The target is a HicA family toxin from a type II toxin-antitoxin system.

Target sequence: MGKHPDKHIRAALAYAERHGWAVVPSGKSAHAFCRLRCLQGHTEHQMSVWSTPRNPENHAKQIIRKVNECLPEQE

Starting nanobody, numbered sequentially along the chain rather than by an antibody scheme: QVQLVESGGGLVQSGDSLRLSCTASGRTSRLNLMGWYRQAPGKRRELVADIDDDGGTDYADSVKGRFTISRDNTKDTVYLQMNSLKPEDTAVYYCNAFSMDEGTAYWGKGTQVTVSS

Backbone model:
């Protein structure tokens, strides 16, 4: 899968992958660059990552928030 | 290494206020997002509020109108003013910061907030 053109979204996607989330291809959708899905089987923990979001930095922040609510390690 | 140090937690009565603070120290990087998450016993961790380096804020619906997040850009410090506290706000509150340049988050150790009825 190619790299997202926006640097903030690239950083958020790398963060997601390091913390137990899968970056999966969007399939036929022209609107989505990829989908994020947690690897813990939580069906509510997924989201689309848009190819050309209206505000890329805000989109990256939403990715980070989603990942932060489902980290694989709890003390 | 960036370290986040929280302060201001404690035991209060319903209706009281508390102010949490969190300071990032260590090697400086741009902290594009700073904020607070909380986790109550038996519940998942949830966002409470965050604020970006341009002053943009977001709040959980359950705290809107009662909590206010602010940030001192010169000190890499974030504050959470918590007014009209309810027993449901009882949780460990964790400071969080994210650096887009480093592609990583930092977490505080957490501070306990307990609201008695």
């Amino acid at each position: 899968m190619g790299k997202h053109p926006d640097k903030h979204i690239r950083a958020a996607l790398a963060y997601a992958e390091r913390h137990g989330w899968a970056v999966v291809p969007s399939g036929k959708s022209a609107h989505a660059f990829c989908r994020l899905r947690c690897l813990q089987g939580h069906t509510e923990h997924q989201m689309s990552v848009w190819s050309t979001p209206r505000n890329p930095e805000n989109h990256a922040k939403q990715i980070i928030r989603k990942v932060n609510e489902c980290l694989p390690e709890q003390e | 290494q960036v370290q986040l140090v929280e302060s201001g937690g404690g035991l209060v009565q319903s209706g009281d206020s508390l102010r949490l603070s969190c300071t990032a120290s260590g090697r400086t990087s741009r902290l594009n997002l700073m904020g607070w998450y909380r986790q109550a016993p038996g519940k998942r961790r949830e966002l409470v509020a965050d604020i970006d380096d341009d002053g943009g804020t977001d709040y959980a619906d359950s705290v809107k109108g009662r909590f206010t997040i602010s940030r001192d850009n010169t000190k890499d410090t974030v504050y959470l003013q918590m007014n009209s506290l309810k027993p449901e706000d009882t949780a460990v509150y964790y400071c969080n910061a994210f650096s887009m340049d480093e592609g990583t988050a930092y977490w505080g150790k957490g501070t306990q907030v307990t609201v008695s009825s």

All structures and effects described here come from computer prediction, and none has been confirmed by experiment.

Problem: In the binder, Asp52 in CDR2 packs against the target's Lys61 and forms a salt bridge with it, while Met100 in CDR3 rests on the target's His8 and Glu57. Does the binder bind better with tyrosine in place of Asp52 and asparagine in place of Met100?

Solution: No, it is predicted to bind worse, and the starting design stays. The mutant has no reliable modelled position on the target. It gives up a charge and a flexible, greasy side chain together, so neither substitution can be singled out.

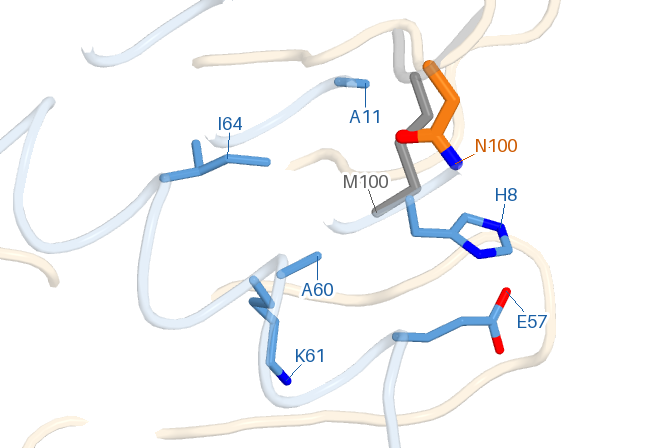
Asparagine in place of Met100 near the target's His8, Glu57 and Lys61, with the old side chain gray, the new one orange and target residues blue. Dashes in these pictures mark polar contacts in a single prediction; the text counts only contacts that most of the models share.

Problem: The binder's Phe98, in CDR3, lies against the target's Tyr15 and Ile64. What does lysine in place of Phe98 do to affinity?

Solution: Predicted affinity falls sharply, and the substitution is dropped. No trustworthy arrangement of the complex emerges. Tyr15 and Ile64 offer a largely nonpolar surface, which probably suits a flat ring far better than a charged side chain that is costly to bury.

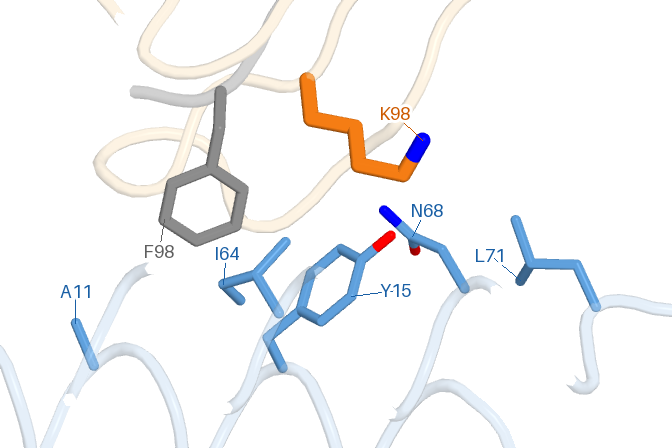
Lysine in place of Phe98, with the target's Ala11, Tyr15 and Ile64.

Problem: Further along CDR3, Ala105 also sits against the target's Tyr15. Does glycine in place of Ala105 compromise recognition?

Solution: No, predicted recognition is essentially unaffected, and the starting design remains the best so far. Glycine only grazes Tyr15, which suggests that alanine's methyl group contributes little.

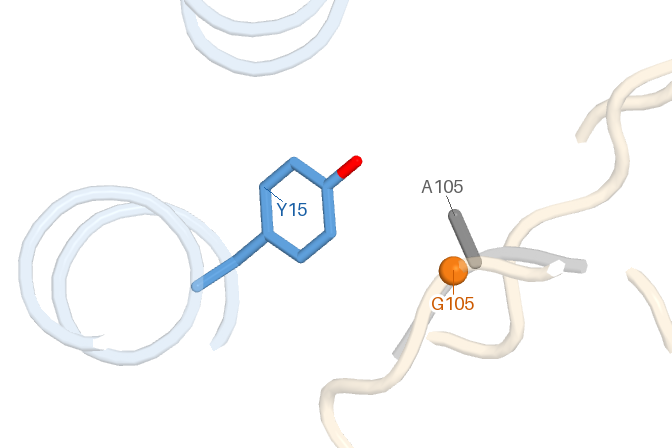
Glycine in place of Ala105, beside the target's Tyr15.

Problem: The neighboring CDR3 residue, Thr104, just brushes the target's Tyr15 and Arg18. How would a binder with alanine in place of Thr104 fare against the best design so far?

Solution: Likely on par, by prediction, so threonine stays. Alanine keeps only a faint contact with Arg18. In the framework, the binder's Arg44 now meets the target's His45, and Leu47 gains a backbone hydrogen bond to the target's Glu69, with no clear net benefit.

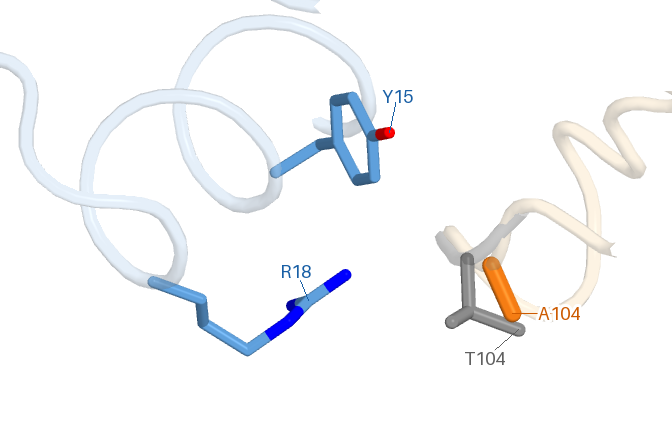
Alanine in place of Thr104, with the target's Tyr15 and Arg18.

Problem: The binder's Asp52 has both a salt bridge and a packing contact with the target's Lys61. Is isoleucine in place of Asp52 positive, negative or null for affinity?

Solution: Most likely null, according to the prediction, and it is not kept. Isoleucine loses the salt bridge but still leans on Lys61, while the binder's Leu47 gains packing and a backbone hydrogen bond with the target's Glu69. Lysine has a long hydrocarbon stem, so nonpolar contact may be a fair substitute for charge pairing here.

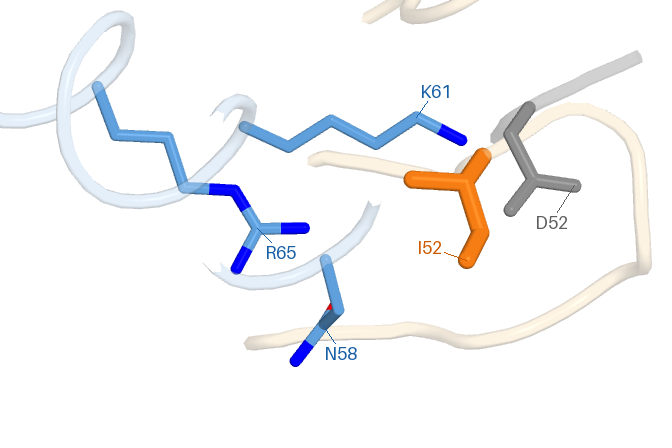
Isoleucine in place of Asp52, with the target's Asn58, Lys61 and Arg65.

Problem: The binder's Asp50, in CDR2, forms a salt bridge with the target's Arg65, and Phe98 covers the target's Tyr15 and Ile64. Is binding better with glutamate in place of Asp50 and methionine in place of Phe98?

Solution: No, predicted binding is far worse, and both are discarded. The mutant cannot be placed on the target with confidence. Glutamate keeps the charge and methionine stays hydrophobic, so length or shape may matter at one or both positions.

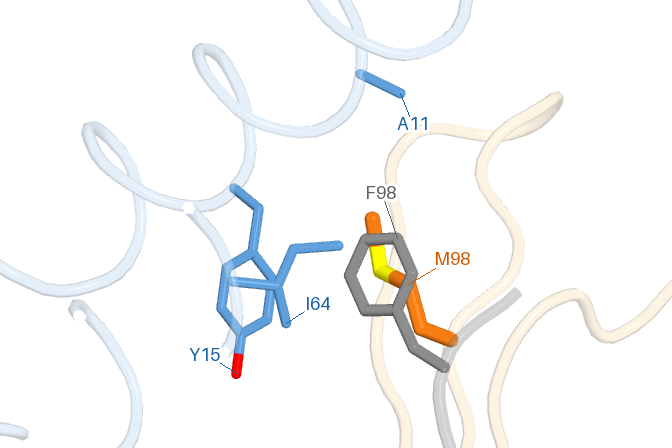
Methionine in place of Phe98, with the target's Ala11, Tyr15 and Ile64.

Problem: The binder's Thr104 makes only glancing contact with the target's Tyr15 and Arg18. What effect does isoleucine in place of Thr104 have on affinity?

Solution: There is no discernible effect on predicted affinity, and the starting design holds. Like alanine, isoleucine scarcely reaches Arg18. This position seems to lie at the rim of the interface, where extra hydrophobic surface has little to cover.

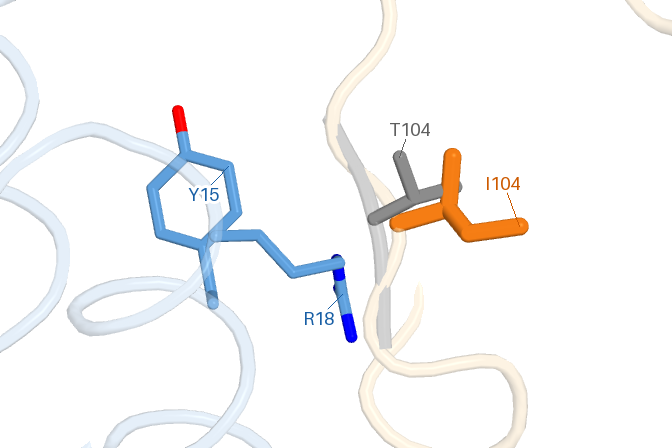
Isoleucine in place of Thr104, with the target's Tyr15 and Arg18.

Problem: The binder's Thr104 skims the target's Tyr15 and Arg18, and Ala105 rests on that same tyrosine. Do tyrosine in place of Thr104 and isoleucine in place of Ala105 compromise recognition?

Solution: Yes, predicted recognition suffers, and neither is carried forward. The modelled complex is too uncertain to read contacts from. Two larger side chains may crowd the loop against Tyr15, though either could be responsible alone.

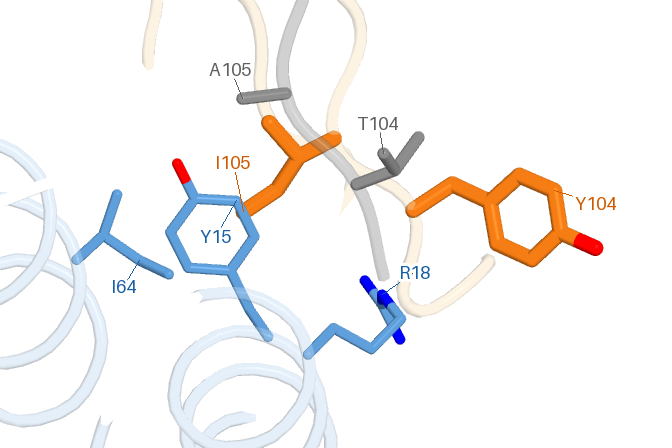
Tyrosine in place of Thr104 and isoleucine in place of Ala105, with the target's Tyr15, Arg18 and Ile64.

Problem: The binder's Asp54, in CDR2, has no consistent contact with the target. How would a binder with arginine in place of Asp54 fare?

Solution: Likely better, by prediction, and this mutant becomes the best design so far. Arg54 forms a salt bridge with the target's Glu57. The binder's Met100 loses its contact with Glu57, while Tyr37 gains packing and Leu47 a backbone hydrogen bond with the target's Glu69. This part of CDR2 is rich in aspartates, with Asp53 already close to Glu57, so a long, positive side chain plausibly eases repulsion as well as adding an ion pair.

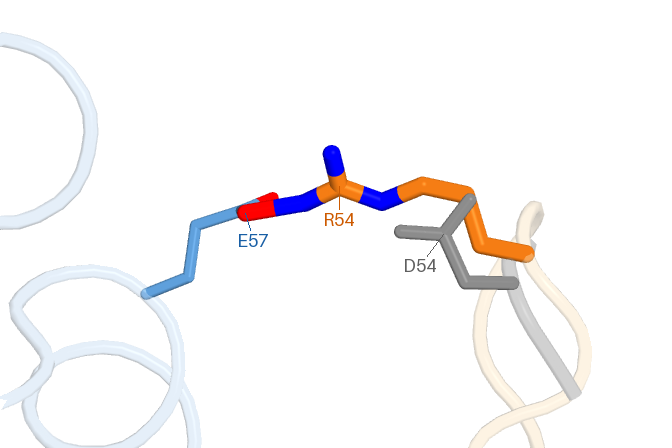
Arginine in place of Asp54, with the target's Glu57.

Problem: In the Arg54 design, Asp50 pairs with the target's Arg65, and Phe98 contacts the target's Ala11, Tyr15 and Ile64. Are tyrosine in place of Asp50 and glycine in place of Phe98 positive, negative or null for affinity?

Solution: Strongly negative in the prediction, so both are set aside. No dependable binding geometry is found. The mutant removes a charge partner and an entire aromatic side chain, and either loss could be costly.

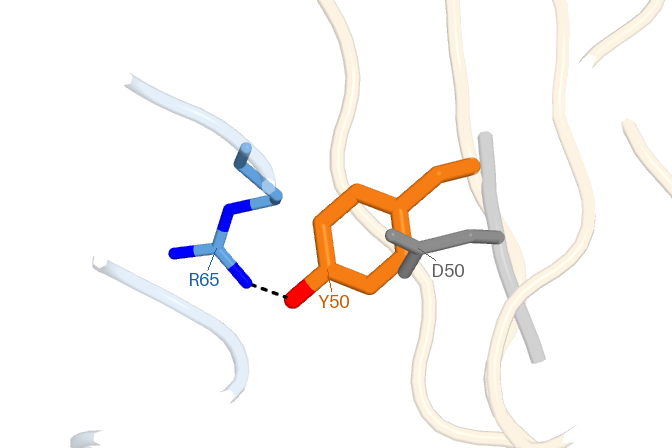
Tyrosine in place of Asp50, with the target's Arg65.

Problem: The binder's Asp50 touches the target through its salt bridge to Arg65. Is binding better with methionine in place of Asp50 as the only substitution?

Solution: No, it is predicted to be worse, and aspartate stays. Methionine finds no lasting contact. The binder's Asp58 also stops packing against Arg65, and its Asn96 loses a hydrogen bond to the target's Asn68. A neutral side chain cannot replace the ion pair, which seems to help hold neighboring contacts in place.

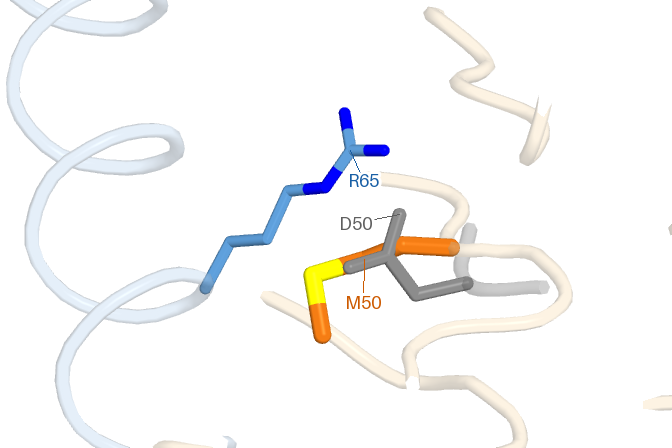
Methionine in place of Asp50, with the target's Arg65.

Problem: In CDR3, Asn96 hydrogen-bonds to the target's Asn68, and Phe98 lies over the target's Ala11, Tyr15 and Ile64. What do serine in place of Asn96 and glutamate in place of Phe98 do to affinity?

Solution: Predicted affinity drops steeply, and the Arg54 design stands. The mutant has no convincing docked position. A charge on the nonpolar patch is the likely problem, as with lysine, but serine's share is unknown.

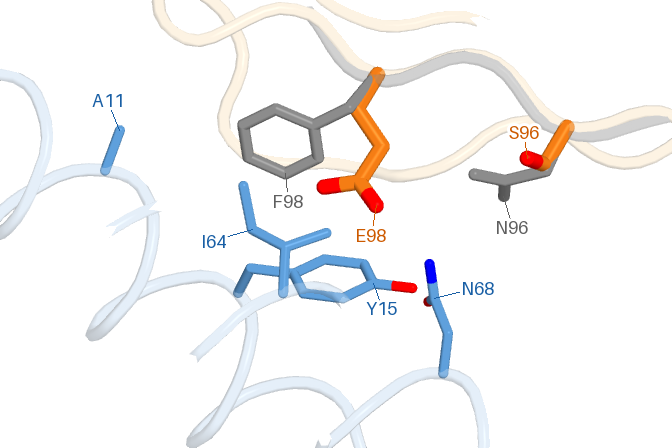
Serine in place of Asn96 and glutamate in place of Phe98, laid onto the earlier design's pose, with the target's Ala11, Tyr15, Ile64 and Asn68.

Problem: The binder's Asp52 pairs with the target's Lys61, while Phe98 sits on the target's Ala11, Tyr15 and Ile64. Do serine in place of Asp52 and valine in place of Phe98 compromise recognition?

Solution: Yes, severely in the prediction, and both are dropped. The complex is again too uncertain to interpret. Since Asp52 could be swapped for isoleucine without harm, suspicion falls mainly on valine, which may be too short to span the patch. Serine is not tested alone, however.

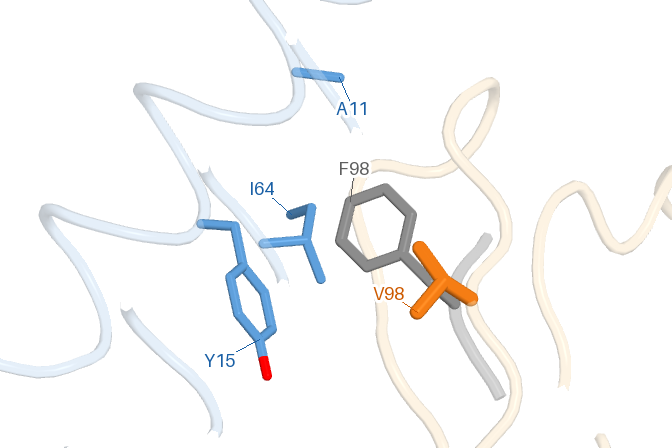
Valine in place of Phe98, with the target's Ala11, Tyr15 and Ile64.

Problem: Gly103, in CDR3, makes a backbone hydrogen bond to the target's Arg18. How would a binder with alanine in place of Gly103 fare?

Solution: Likely better, by prediction, and the mutant with Arg54 and Ala103 is now the best design so far. Alanine keeps the hydrogen bond and adds contact with the target's Ala11, while the binder's Arg44 picks up the target's His45. The methyl group probably covers a little nonpolar helix surface, and it may also steady the loop.

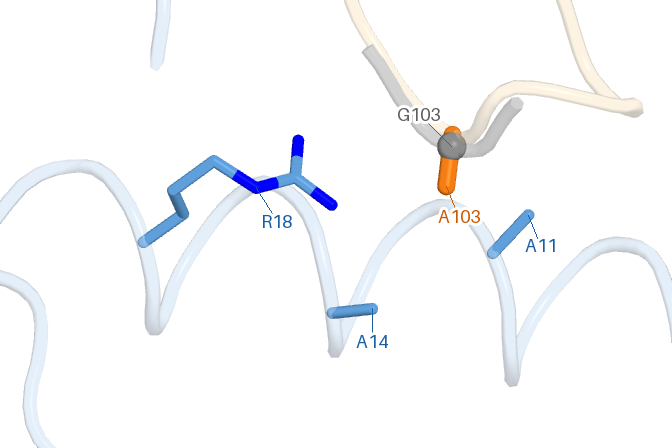
Alanine in place of Gly103, with the target's Ala11, Ala14 and Arg18.

Problem: The binder's Arg54 pairs with the target's Glu57, and Ala103 touches the target's Ala11 and hydrogen-bonds to Arg18 through its backbone. Are aspartate in place of Arg54 and tryptophan in place of Ala103 positive, negative or null for affinity?

Solution: Most likely null, going by the prediction, so Arg54 and Ala103 remain. The Glu57 salt bridge disappears, while tryptophan keeps the Arg18 bond and spreads across the target's His8, Ala11, Ala12 and Ile64. The binder's Met100 gains contact with the target's Lys61, but Asn96 loses its bond to Asn68 and Ala105 leaves Tyr15. The broader packing may offset these losses, though tryptophan is not tested alone.

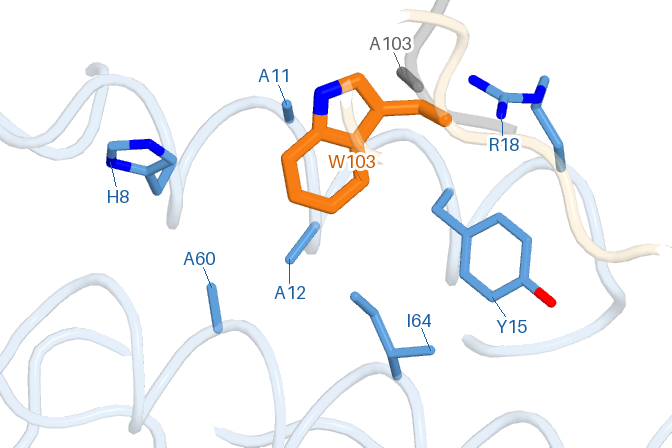
Tryptophan in place of Ala103, with the target's His8, Ala11, Ala12, Arg18 and Ile64.

Problem: In CDR1, neither Leu31 nor Asn32 makes regular contact with the target. Is binding better with phenylalanine in place of both Leu31 and Asn32?

Solution: Yes, it is predicted to be better, and both are kept. Phe31 still has no stable contact, but Phe32 settles against the target's His8, Glu57, Lys61 and Ile64. The binder's Phe98 also packs against the target's Ala11, although Asp52 and Asp53 sit close to the like-charged Glu57. The contacts point to Phe32, whose ring can cover Ile64 and the stems of the charged residues, but the two substitutions are never separated.

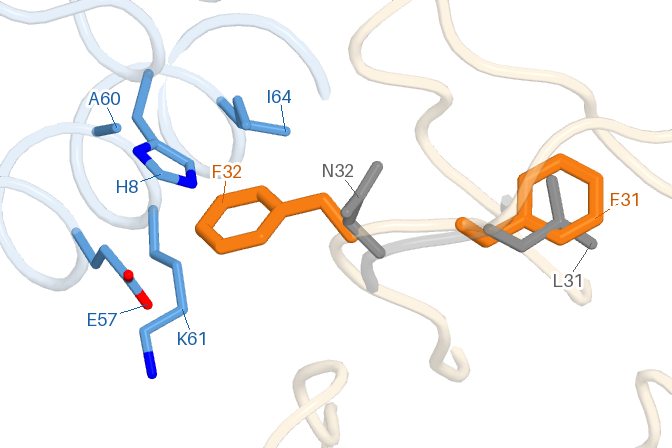
Phenylalanine in place of Leu31 and Asn32, with the target's His8, Glu57, Lys61 and Ile64.

The best design overall carries Phe31, Phe32, Arg54 and Ala103. It is predicted to bind far better than the starting nanobody, with moderate confidence in the modelled interface.

Final sequence: QVQLVESGGGLVQSGDSLRLSCTASGRTSRFFLMGWYRQAPGKRRELVADIDDRGGTDYADSVKGRFTISRDNTKDTVYLQMNSLKPEDTAVYYCNAFSMDEATAYWGKGTQVTVSS

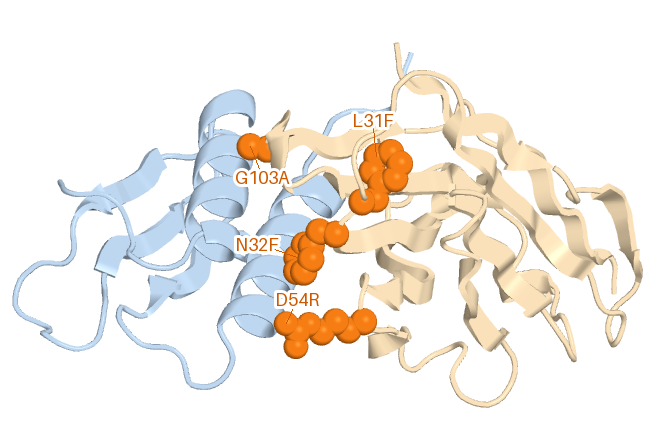
The final complex, with the target pale blue, the binder pale orange and side chains that differ from the start as orange spheres.

The predictions favor a binder that covers the nonpolar patch formed by the target's Ala11, Tyr15 and Ile64. Phenylalanine at binder position 98 appears central, since every mutant lacking it fares far worse, although only lysine is tested alone. Alanine at 103 extends this coverage while keeping a backbone hydrogen bond to the target's Arg18, and an aromatic ring at 32 appears to suit the adjoining surface around His8 and Lys61.

Around that patch, the predictions favor complementary charges: aspartate at binder position 50 for the target's Arg65, and arginine at 54 for its Glu57. Position 52 accepts either aspartate or isoleucine against the target's Lys61. The binder's Asp58 also pairs with Arg65, and its Tyr37, Asn96 and Trp107 meet the target's Asn68, though none of these is tested individually. Modest changes at 104 or 105 make little difference. The changes to avoid, by these predictions, are replacing the ring at 98, especially with a charge, removing the acid at 50, and enlarging 104 and 105 together.